The target is a bacterial winged helix-turn-helix domain-containing protein.

Target sequence: MITQQIGENAGKIWKVIDENGVMDIPGLTKETNLDEQQILLAIGWLSREGKICHFNIDNNWKVQLIY

Starting nanobody, numbered sequentially like the target: QVQLVESGGGLVQAGGSLRLSCAVSGRTDSLRNLGWFRQAPGKEREFVATIHWKSGNTLYADSVKGRFTISRDTAKNMVFLQMNSLKIEDTALYYCAVEDRGIFLTDEELERYAYWGQGTQVTVSS

Computed backbone of the complex, before any changes:
């Protein structure tokens, strides 16, 4: 069930990023009500699928979708 | 497939204001992230601000936060950069950019994954 939950959380954060554009961890926490650990696992899932890219702005980690 | 035309640059005294405009044409039916970048002489191109077309959400570099405002007009397919409290270090060639395929702010090959305008010069004098 942990793997299924990670995949479901990945879908939640995908939709949030699609609707809002570039996001960071605090923004994803607010929009999904997931904790940081859950968000990081979901980002890893999306990264494995090639659906998300990572970058830094002023030493702050950001994510955006790859379509 | 997307064309970008910047305007509004010029010479301004420190502390002054300028408003840049970017007209977007071509394939505009699926715009996602648009933004402003700048390049000063002898420096690398740097991120200034971005706006997400659908949501209107904005993101700024720390160096301009509080002084610059990015906005868009979805009806006219235009993006703007209002620059207030200008400093000498804001002197640069300012580029409008539109993401291609969702890859806009990657750390390695920005120009390969974005459409760019020709730029508009902003010069801030003391």
């Amino acid at each position: 069930m942990i793997t299924q939950q990670i995949g479901e959380n990945a879908g939640k954060i995908w939709k949030v990023i699609d609707e809002n554009g570039v996001m960071d961890i605090p923004g994803l926490t607010k929009e999904t009500n997931l904790d940081e650990q859950q968000i990081l696992l979901a980002i890893g899932w999306l990264s494995r699928e090639g659906k998300i890219c990572h970058f830094n702005i002023d030493n702050n980690w950001k994510v955006q979708l790859i379509y | 497939q997307v064309q970008l035309v910047e305007s509004g640059g010029g010479l301004v005294q420190a502390g002054g204001s300028l408003r840049l405009s970017c007209a977007v044409s071509g394939r505009t039916d699926s715009l996602r992230n648009l933004g402003w970048f700048r390049q000063a002489p002898g420096k690398e191109r740097e991120f200034v601000a971005t706006i997400h077309w659908k949501s209107g959400n904005t993101l700024y570099a720390d160096s301009v936060k509080g002084r610059f405002t990015i906005s868009r007009d979805t009806a006219k397919n235009m993006v703007f950069l209002q620059m207030n409290s200008l400093k000498i270090e804001d002197t640069a060639l300012y580029y409008c950019a539109v993401e291609d395929r969702g890859i806009f702010l990657t750390d390695e090959e920005l120009e390969r994954y974005a459409y760019w305008g020709q730029g508009t010069q902003v010069t801030v004098s003391s």

None of these binders has been made or tested, so every structure and binding effect here is a prediction.

Is isoleucine in place of the binder's Glu108 good news or bad for binding? Bad: predicted binding suffers. Glu108, in CDR3, has no stable contact with the target, and the mutant cannot be placed on the target with confidence, so the contacts offer no explanation. The starting design remains the baseline.

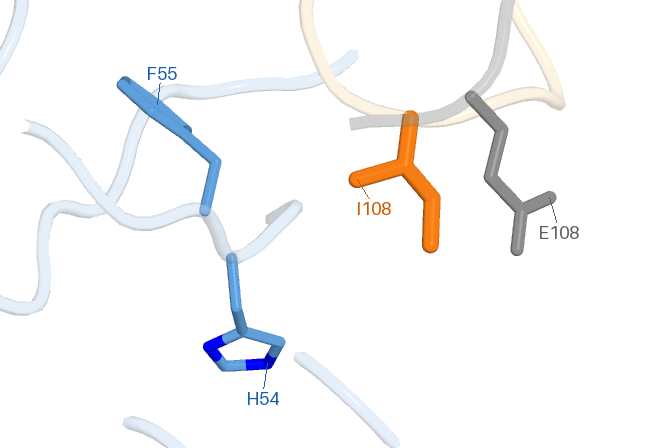
Isoleucine in place of Glu108, overlaid on the baseline pose near target His54 and Phe55, with the old side chain gray, the new one orange and target residues blue. Dashes in these pictures mark polar contacts in a single prediction; the text follows the consensus of the predictions, so the two can differ.

What happens when that isoleucine in place of Glu108 comes with aspartate in place of Arg101, glycine in place of Leu105 and valine in place of Asp107? Modelled binding improves, and the pose shifts. Leu105 gives up its packing on target Phe55, but Val107 and Ile108 both settle against that ring, where their acidic predecessors made no lasting contact. Val107 also meets target Val22 and hydrogen-bonds through its backbone to target Gln64. Asp101 rests on target Tyr67, which the arginine only grazed.

Elsewhere, binder Leu59 reaches target Phe55, while binder Phe47 leaves target Ile57. Covering an aromatic ring with nonpolar side chains plausibly helps, though no mutation can take the credit alone. All four enter the baseline.

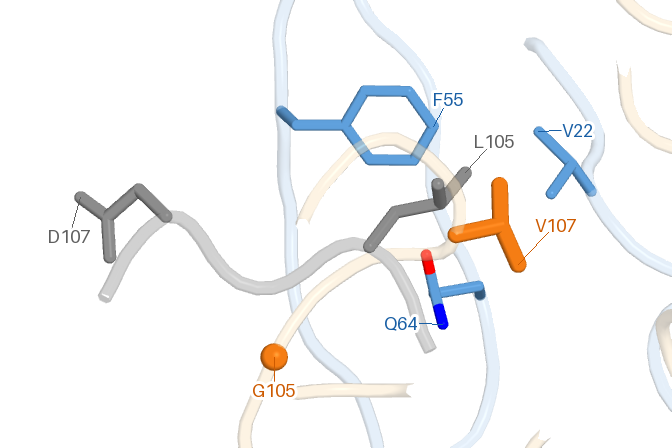
Glycine in place of Leu105 and valine in place of Asp107 near target Val22, Phe55 and Gln64, with the old binder overlaid on the new pose.

Does the mutant with alanine in place of both Leu110 and Arg112 lose affinity or gain it? It gains predicted affinity. Neither CDR3 alanine holds on to the target, and Arg112's hydrogen bond to the backbone of target Leu65 disappears. Binder Phe47 does return to target Ile57, but the contacts hardly explain the gain. Both alanines are kept.

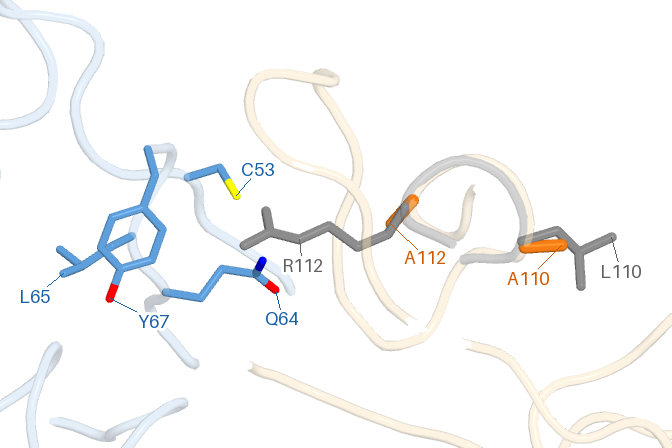
Alanine in place of Leu110 and Arg112, with target Cys53, Gln64, Leu65 and Tyr67.

Does glutamate in place of Asp101 favour binding or disfavour it? Neither, the prediction suggests. By now this CDR3 aspartate only brushes target Tyr67, and glutamate, with the same charge and one more carbon, does likewise. Asp101 stays.

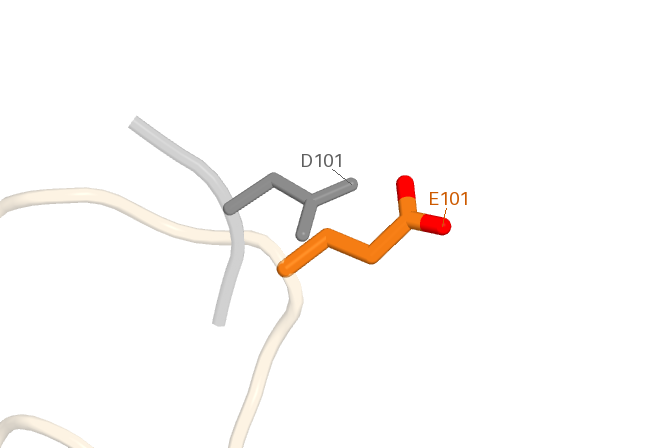
Glutamate in place of Asp101, with no target residue near enough to draw.

How is isoleucine in place of Gly102 expected to compare with the baseline? Binding is likely comparable. The CDR3 glycine skims target Tyr67, and isoleucine finds no regular partner, so the extra nonpolar bulk seems to have nothing to cover. The baseline keeps glycine.

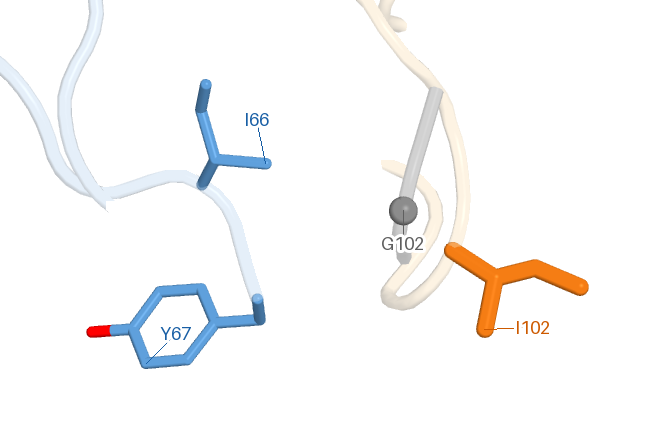
Isoleucine in place of Gly102, near target Ile66 and Tyr67.

What's phenylalanine in place of Asn33 likely to do to binding? Likely enhance it. The CDR1 asparagine has no consistent contact, whereas the ring lies against Gly21 and Val22 in a target loop. Glycine leaves the backbone exposed and valine is nonpolar, which probably suits a broad, flat side chain. Binder Val107 lets go of target Val22, and binder Ile108 adds contact with target Ile57. Phe33 joins the baseline.

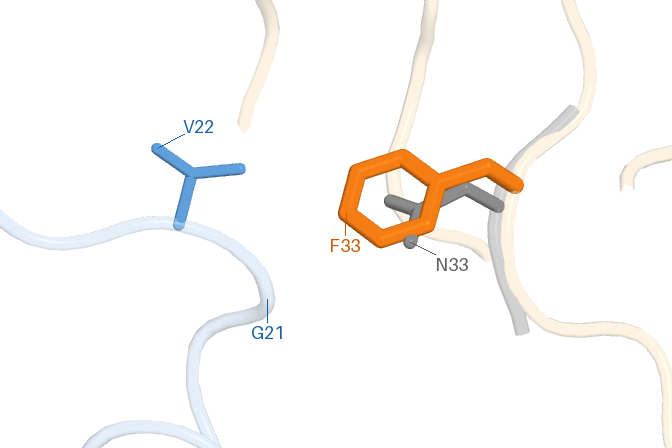
Phenylalanine in place of Asn33, beside target Gly21 and Val22.

Is alanine in place of the binder's Asn57 good news or bad? Bad, as computed binding falls. In the baseline, this CDR2 asparagine hydrogen-bonds to both the backbone and the side chain of target Asn20. Alanine's methyl group can do neither, and the salt bridge from binder Lys54 to target Glu19 goes too. New packing of binder Leu59 on target Ile57 apparently cannot make up for these polar links. Asn57 stays.

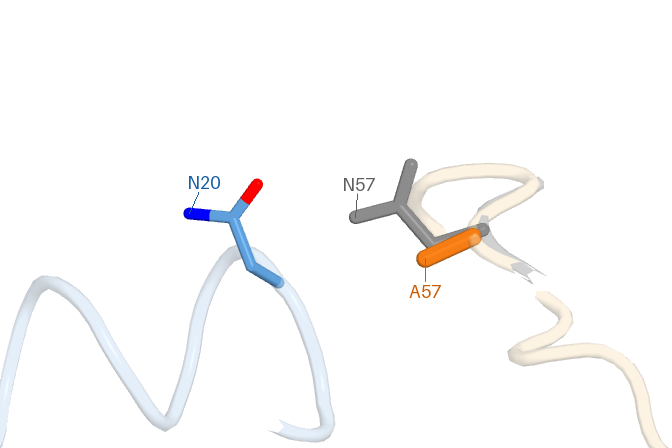
Alanine in place of binder Asn57, next to target Asn20.

What do lysine in place of Asn57, arginine in place of Asp101, glutamate in place of Ile108 and arginine in place of Ala112 do together? They severely impair predicted binding, leaving no reliable pose. The three CDR3 mutations restore starting residues. This mutant replaces both the asparagine that bonds to target Asn20 and the isoleucine that covers target Phe55 and Ile57. Either could matter, but the blame cannot be divided here, and none of the four is kept.

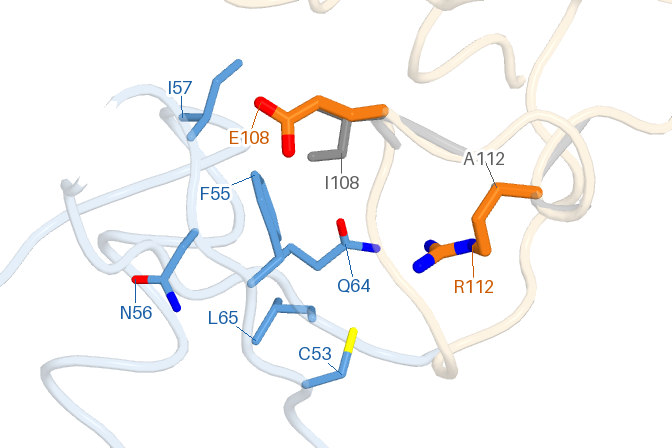
Glutamate in place of Ile108 and arginine in place of Ala112, overlaid on the baseline pose near target Phe55, Ile57 and Leu65.

Does affinity rise or fall with proline in place of Leu59 and valine in place of Thr106? Predicted affinity falls steeply. In CDR3, valine sits on target Phe55 just as threonine does. In CDR2, leucine spans target Val22 and Phe55, while proline only grazes target Ile57. The binder also loses Lys54's salt bridge and one of Asn57's hydrogen bonds, although its Phe104 picks up target Cys53 and Ile66. Proline's short reach and constrained backbone make it the likelier cause, but it is not tested alone. The baseline stands.

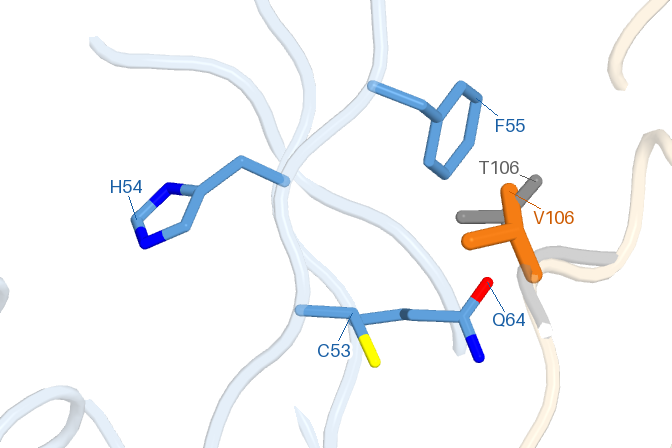
Valine in place of Thr106, with target Cys53, His54, Phe55 and Gln64.

Do alanine in place of Arg32 and arginine in place of Phe33 favour binding or disfavour it? They strongly disfavour it in the model, which finds no dependable pose. In the baseline, these CDR1 neighbours lean on two target sites, Arg32 on Tyr67 and Phe33 on Gly21 and Val22. Shortening one and putting a charge on the other may remove both supports. Both mutations are dropped.

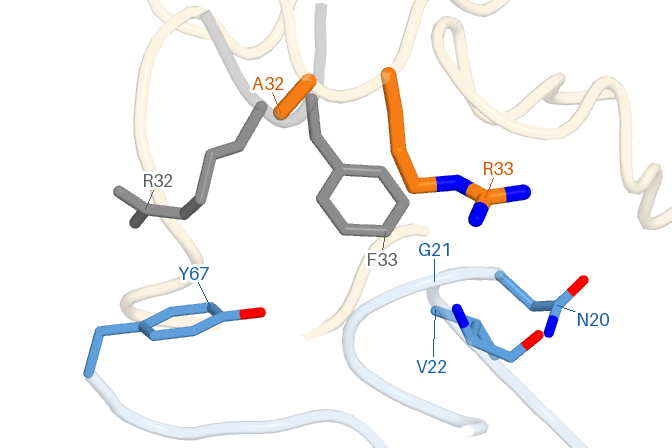
Alanine in place of Arg32 and arginine in place of Phe33, with target Asn20, Gly21, Val22 and Tyr67.

What is the expected outcome of leucine in place of the binder's Asn57? Binding is likely far weaker than the baseline's, and the pose becomes uncertain. Leucine is close to asparagine in size, but its side chain cannot hydrogen-bond to target Asn20. Together with the alanine result, this suggests that the position needs polar bonding more than bulk. Asn57 is retained.

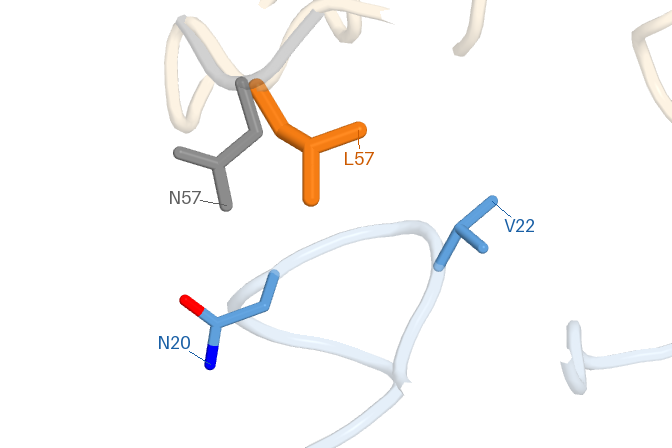
Leucine in place of binder Asn57, overlaid on the baseline pose near target Asn20 and Val22.

What are serine in place of Phe33, aspartate in place of Asn57, alanine in place of Leu59 and tyrosine in place of Asp101 likely to do to binding? Likely diminish it greatly, with no trustworthy pose emerging. Serine and alanine shrink two side chains that cover target Val22. Aspartate lacks asparagine's hydrogen-bond donor and brings negative charge toward a target stretch that already carries Asp18 and Glu19. Tyrosine replaces only a glancing contact. The individual effects cannot be separated, and the baseline is unchanged.

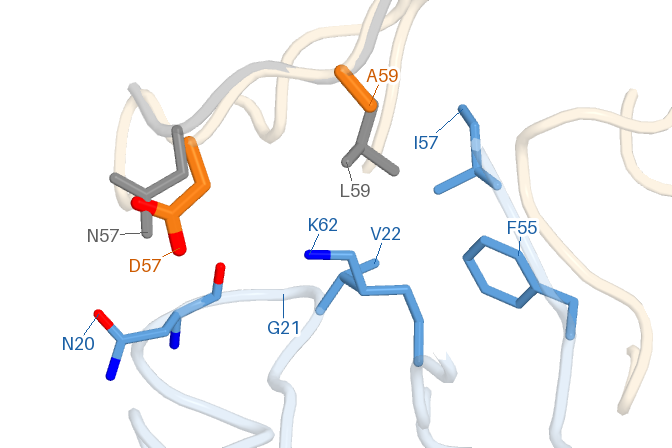
Alanine in place of Leu59 and aspartate in place of Asn57, overlaid on the baseline pose near target Asn20, Val22, Phe55 and Ile57.

Is glutamate in place of Ile108, on its own, good news or bad? Very bad: modelled binding drops sharply. Glutamate still touches target Phe55 but loses target Ile57. Other binder contacts also go, namely Val107 with target Phe55, Leu59 with target Val22 and Lys54 with target Glu19. A charge probably fits poorly in this nonpolar cluster. Since isoleucine alone hurts the starting design, its value seems to depend on the mutations made around it. Ile108 stays.

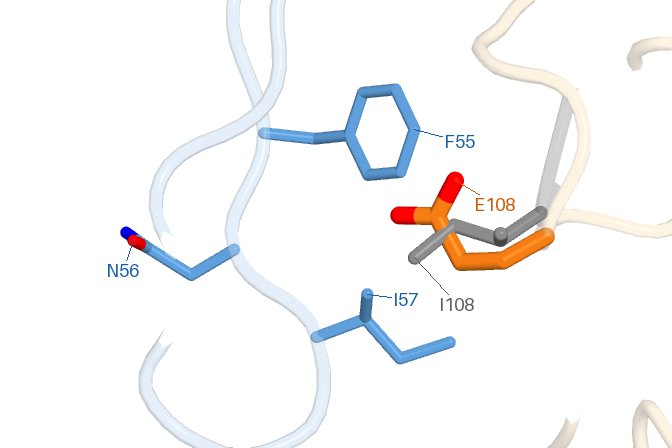
Glutamate in place of Ile108, with target Phe55, Asn56 and Ile57.

What does lysine in place of Leu59 do to binding? It greatly impairs predicted binding, and no convincing pose remains. The CDR2 leucine lies against target Val22 and Phe55. Lysine would bring a charge to that greasy surface, close to the target's own Lys62. The failed mutants containing proline or alanine here also fit a need for a sizeable nonpolar side chain. Leucine is kept.

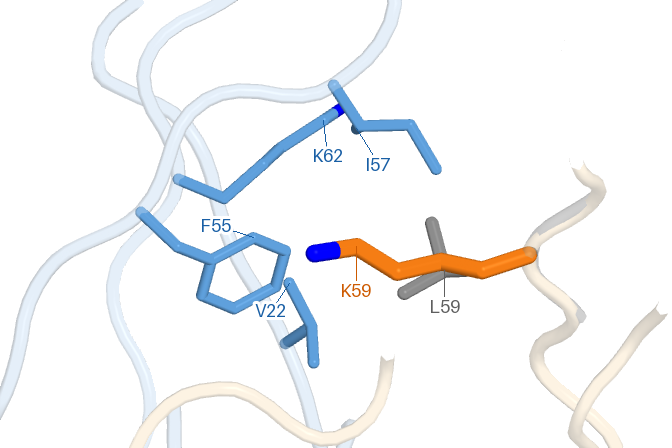
Lysine in place of Leu59, overlaid on the baseline pose near target Val22, Phe55, Ile57 and Lys62.

Does the mutant with glutamine in place of Val107 lose affinity or gain it? It loses much of its predicted affinity and has no secure pose. The CDR3 valine presses on target Phe55 while its backbone bonds to target Gln64. Glutamine could make the same backbone bond in principle, so its longer, polar side chain is the probable difficulty. Val107 remains.

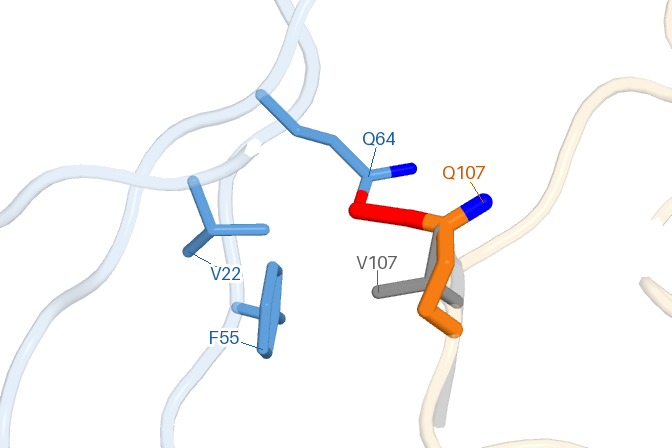
Glutamine in place of Val107, with target Val22, Phe55 and Gln64.

Does tyrosine in place of Glu99 favour binding or disfavour it? The prediction is that it favours it. The CDR3 glutamate has no lasting partner, while tyrosine hydrogen-bonds to target Gln64, perhaps because its long, rigid side chain holds a hydroxyl within reach. Binder Arg32 also gains a bond to the backbone of target Leu65. There are trades: binder Ser55 loses a bond to target Asn20, binder Leu59 moves from target Val22 to Ile57, and binder Ile108 leaves that isoleucine. Tyr99 is carried forward.

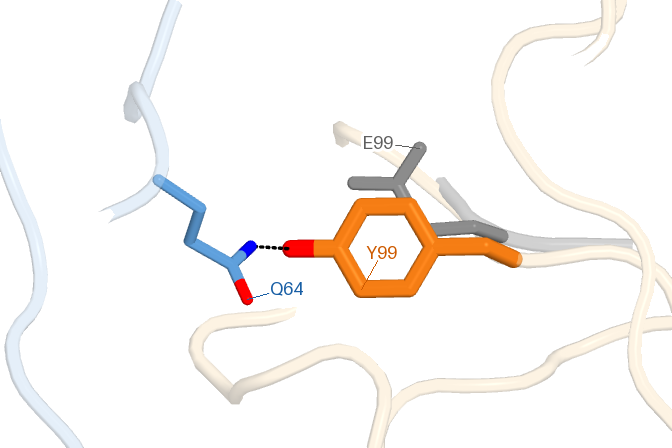
Tyrosine in place of Glu99, beside target Gln64.

How is arginine in place of Phe104 expected to compare with the baseline? Binding is likely improved. The CDR3 phenylalanine rests on target Cys53 and Ile66. Arginine gives up the cysteine, keeps the isoleucine and adds hydrogen bonds to the backbone of target Gly50 and Tyr67. It may suit this spot because its carbon stem can pack while its tip donates hydrogen bonds. Binder Gly105 also gains a backbone bond to target Gln64. Arg104 enters the baseline.

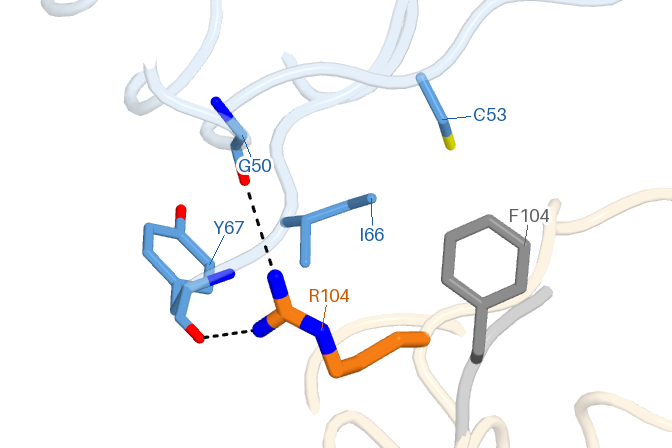
Arginine in place of Phe104, with target Gly50, Cys53, Ile66 and Tyr67.

What's alanine in place of Thr58 likely to do to binding? Likely little or nothing. Although this CDR2 position lies between the binder's Asn57 and Leu59, neither threonine nor alanine engages the target steadily. Thr58 stays.

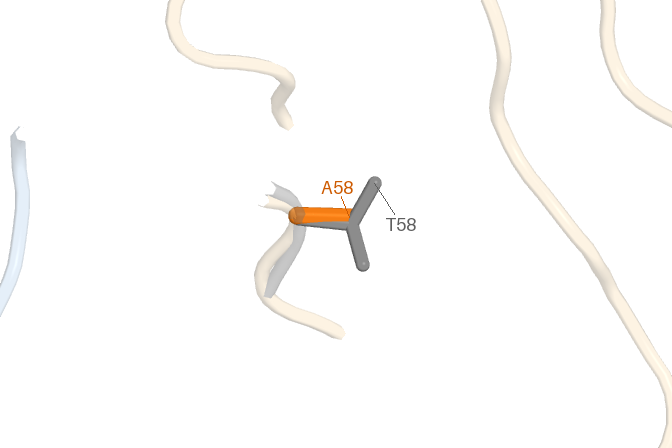
Alanine in place of Thr58, with no target residue within drawing range.

Which design comes out best overall? It is the baseline reached with Arg104, which has a confidently modelled interface and is predicted to bind far better than the starting nanobody. It also carries Phe33, Tyr99, Asp101, Gly105, Val107, Ile108, Ala110 and Ala112.

Final sequence: QVQLVESGGGLVQAGGSLRLSCAVSGRTDSLRFLGWFRQAPGKEREFVATIHWKSGNTLYADSVKGRFTISRDTAKNMVFLQMNSLKIEDTALYYCAVYDDGIRGTVIEAEAYAYWGQGTQVTVSS

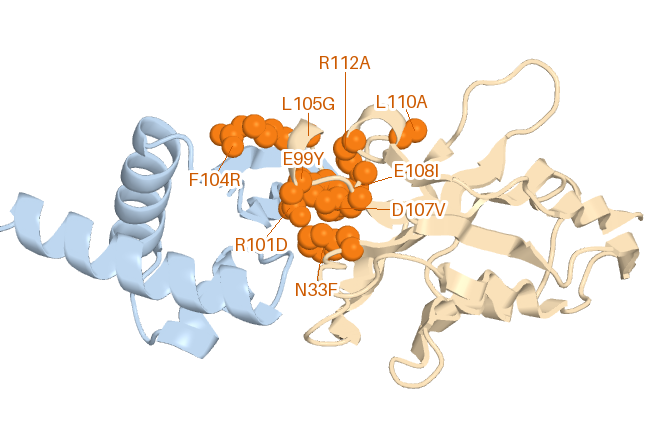
The whole final complex, with the target pale blue, the binder pale orange and side chains that differ from the start as orange spheres.

So what does this target want from a binder? The predictions favour nonpolar cover for target Phe55 and Ile57, supplied chiefly by the binder's Leu59, Val107 and Ile108, and an aromatic ring at binder position 33 over target Gly21 and Val22.

Around that core, they favour well-placed polar groups. Binder Asn57 bonds to target Asn20, and binder Lys54 pairs with target Asp18 and Glu19. Target Gln64 takes hydrogen bonds from binder Tyr99 and the backbone of Gly105 and Val107. The binder's Arg32 and Arg104 reach the target's backbone at Leu65, Gly50 and Tyr67.

The predictions argue against charge at binder positions 59 and 108 once the nonpolar cluster has formed, a long polar side chain at 107, and a nonpolar replacement for Asn57. The single mutations tried at binder positions 58, 101 and 102 make little computed difference. Context matters too, since Ile108 is favoured only alongside other changes to CDR3.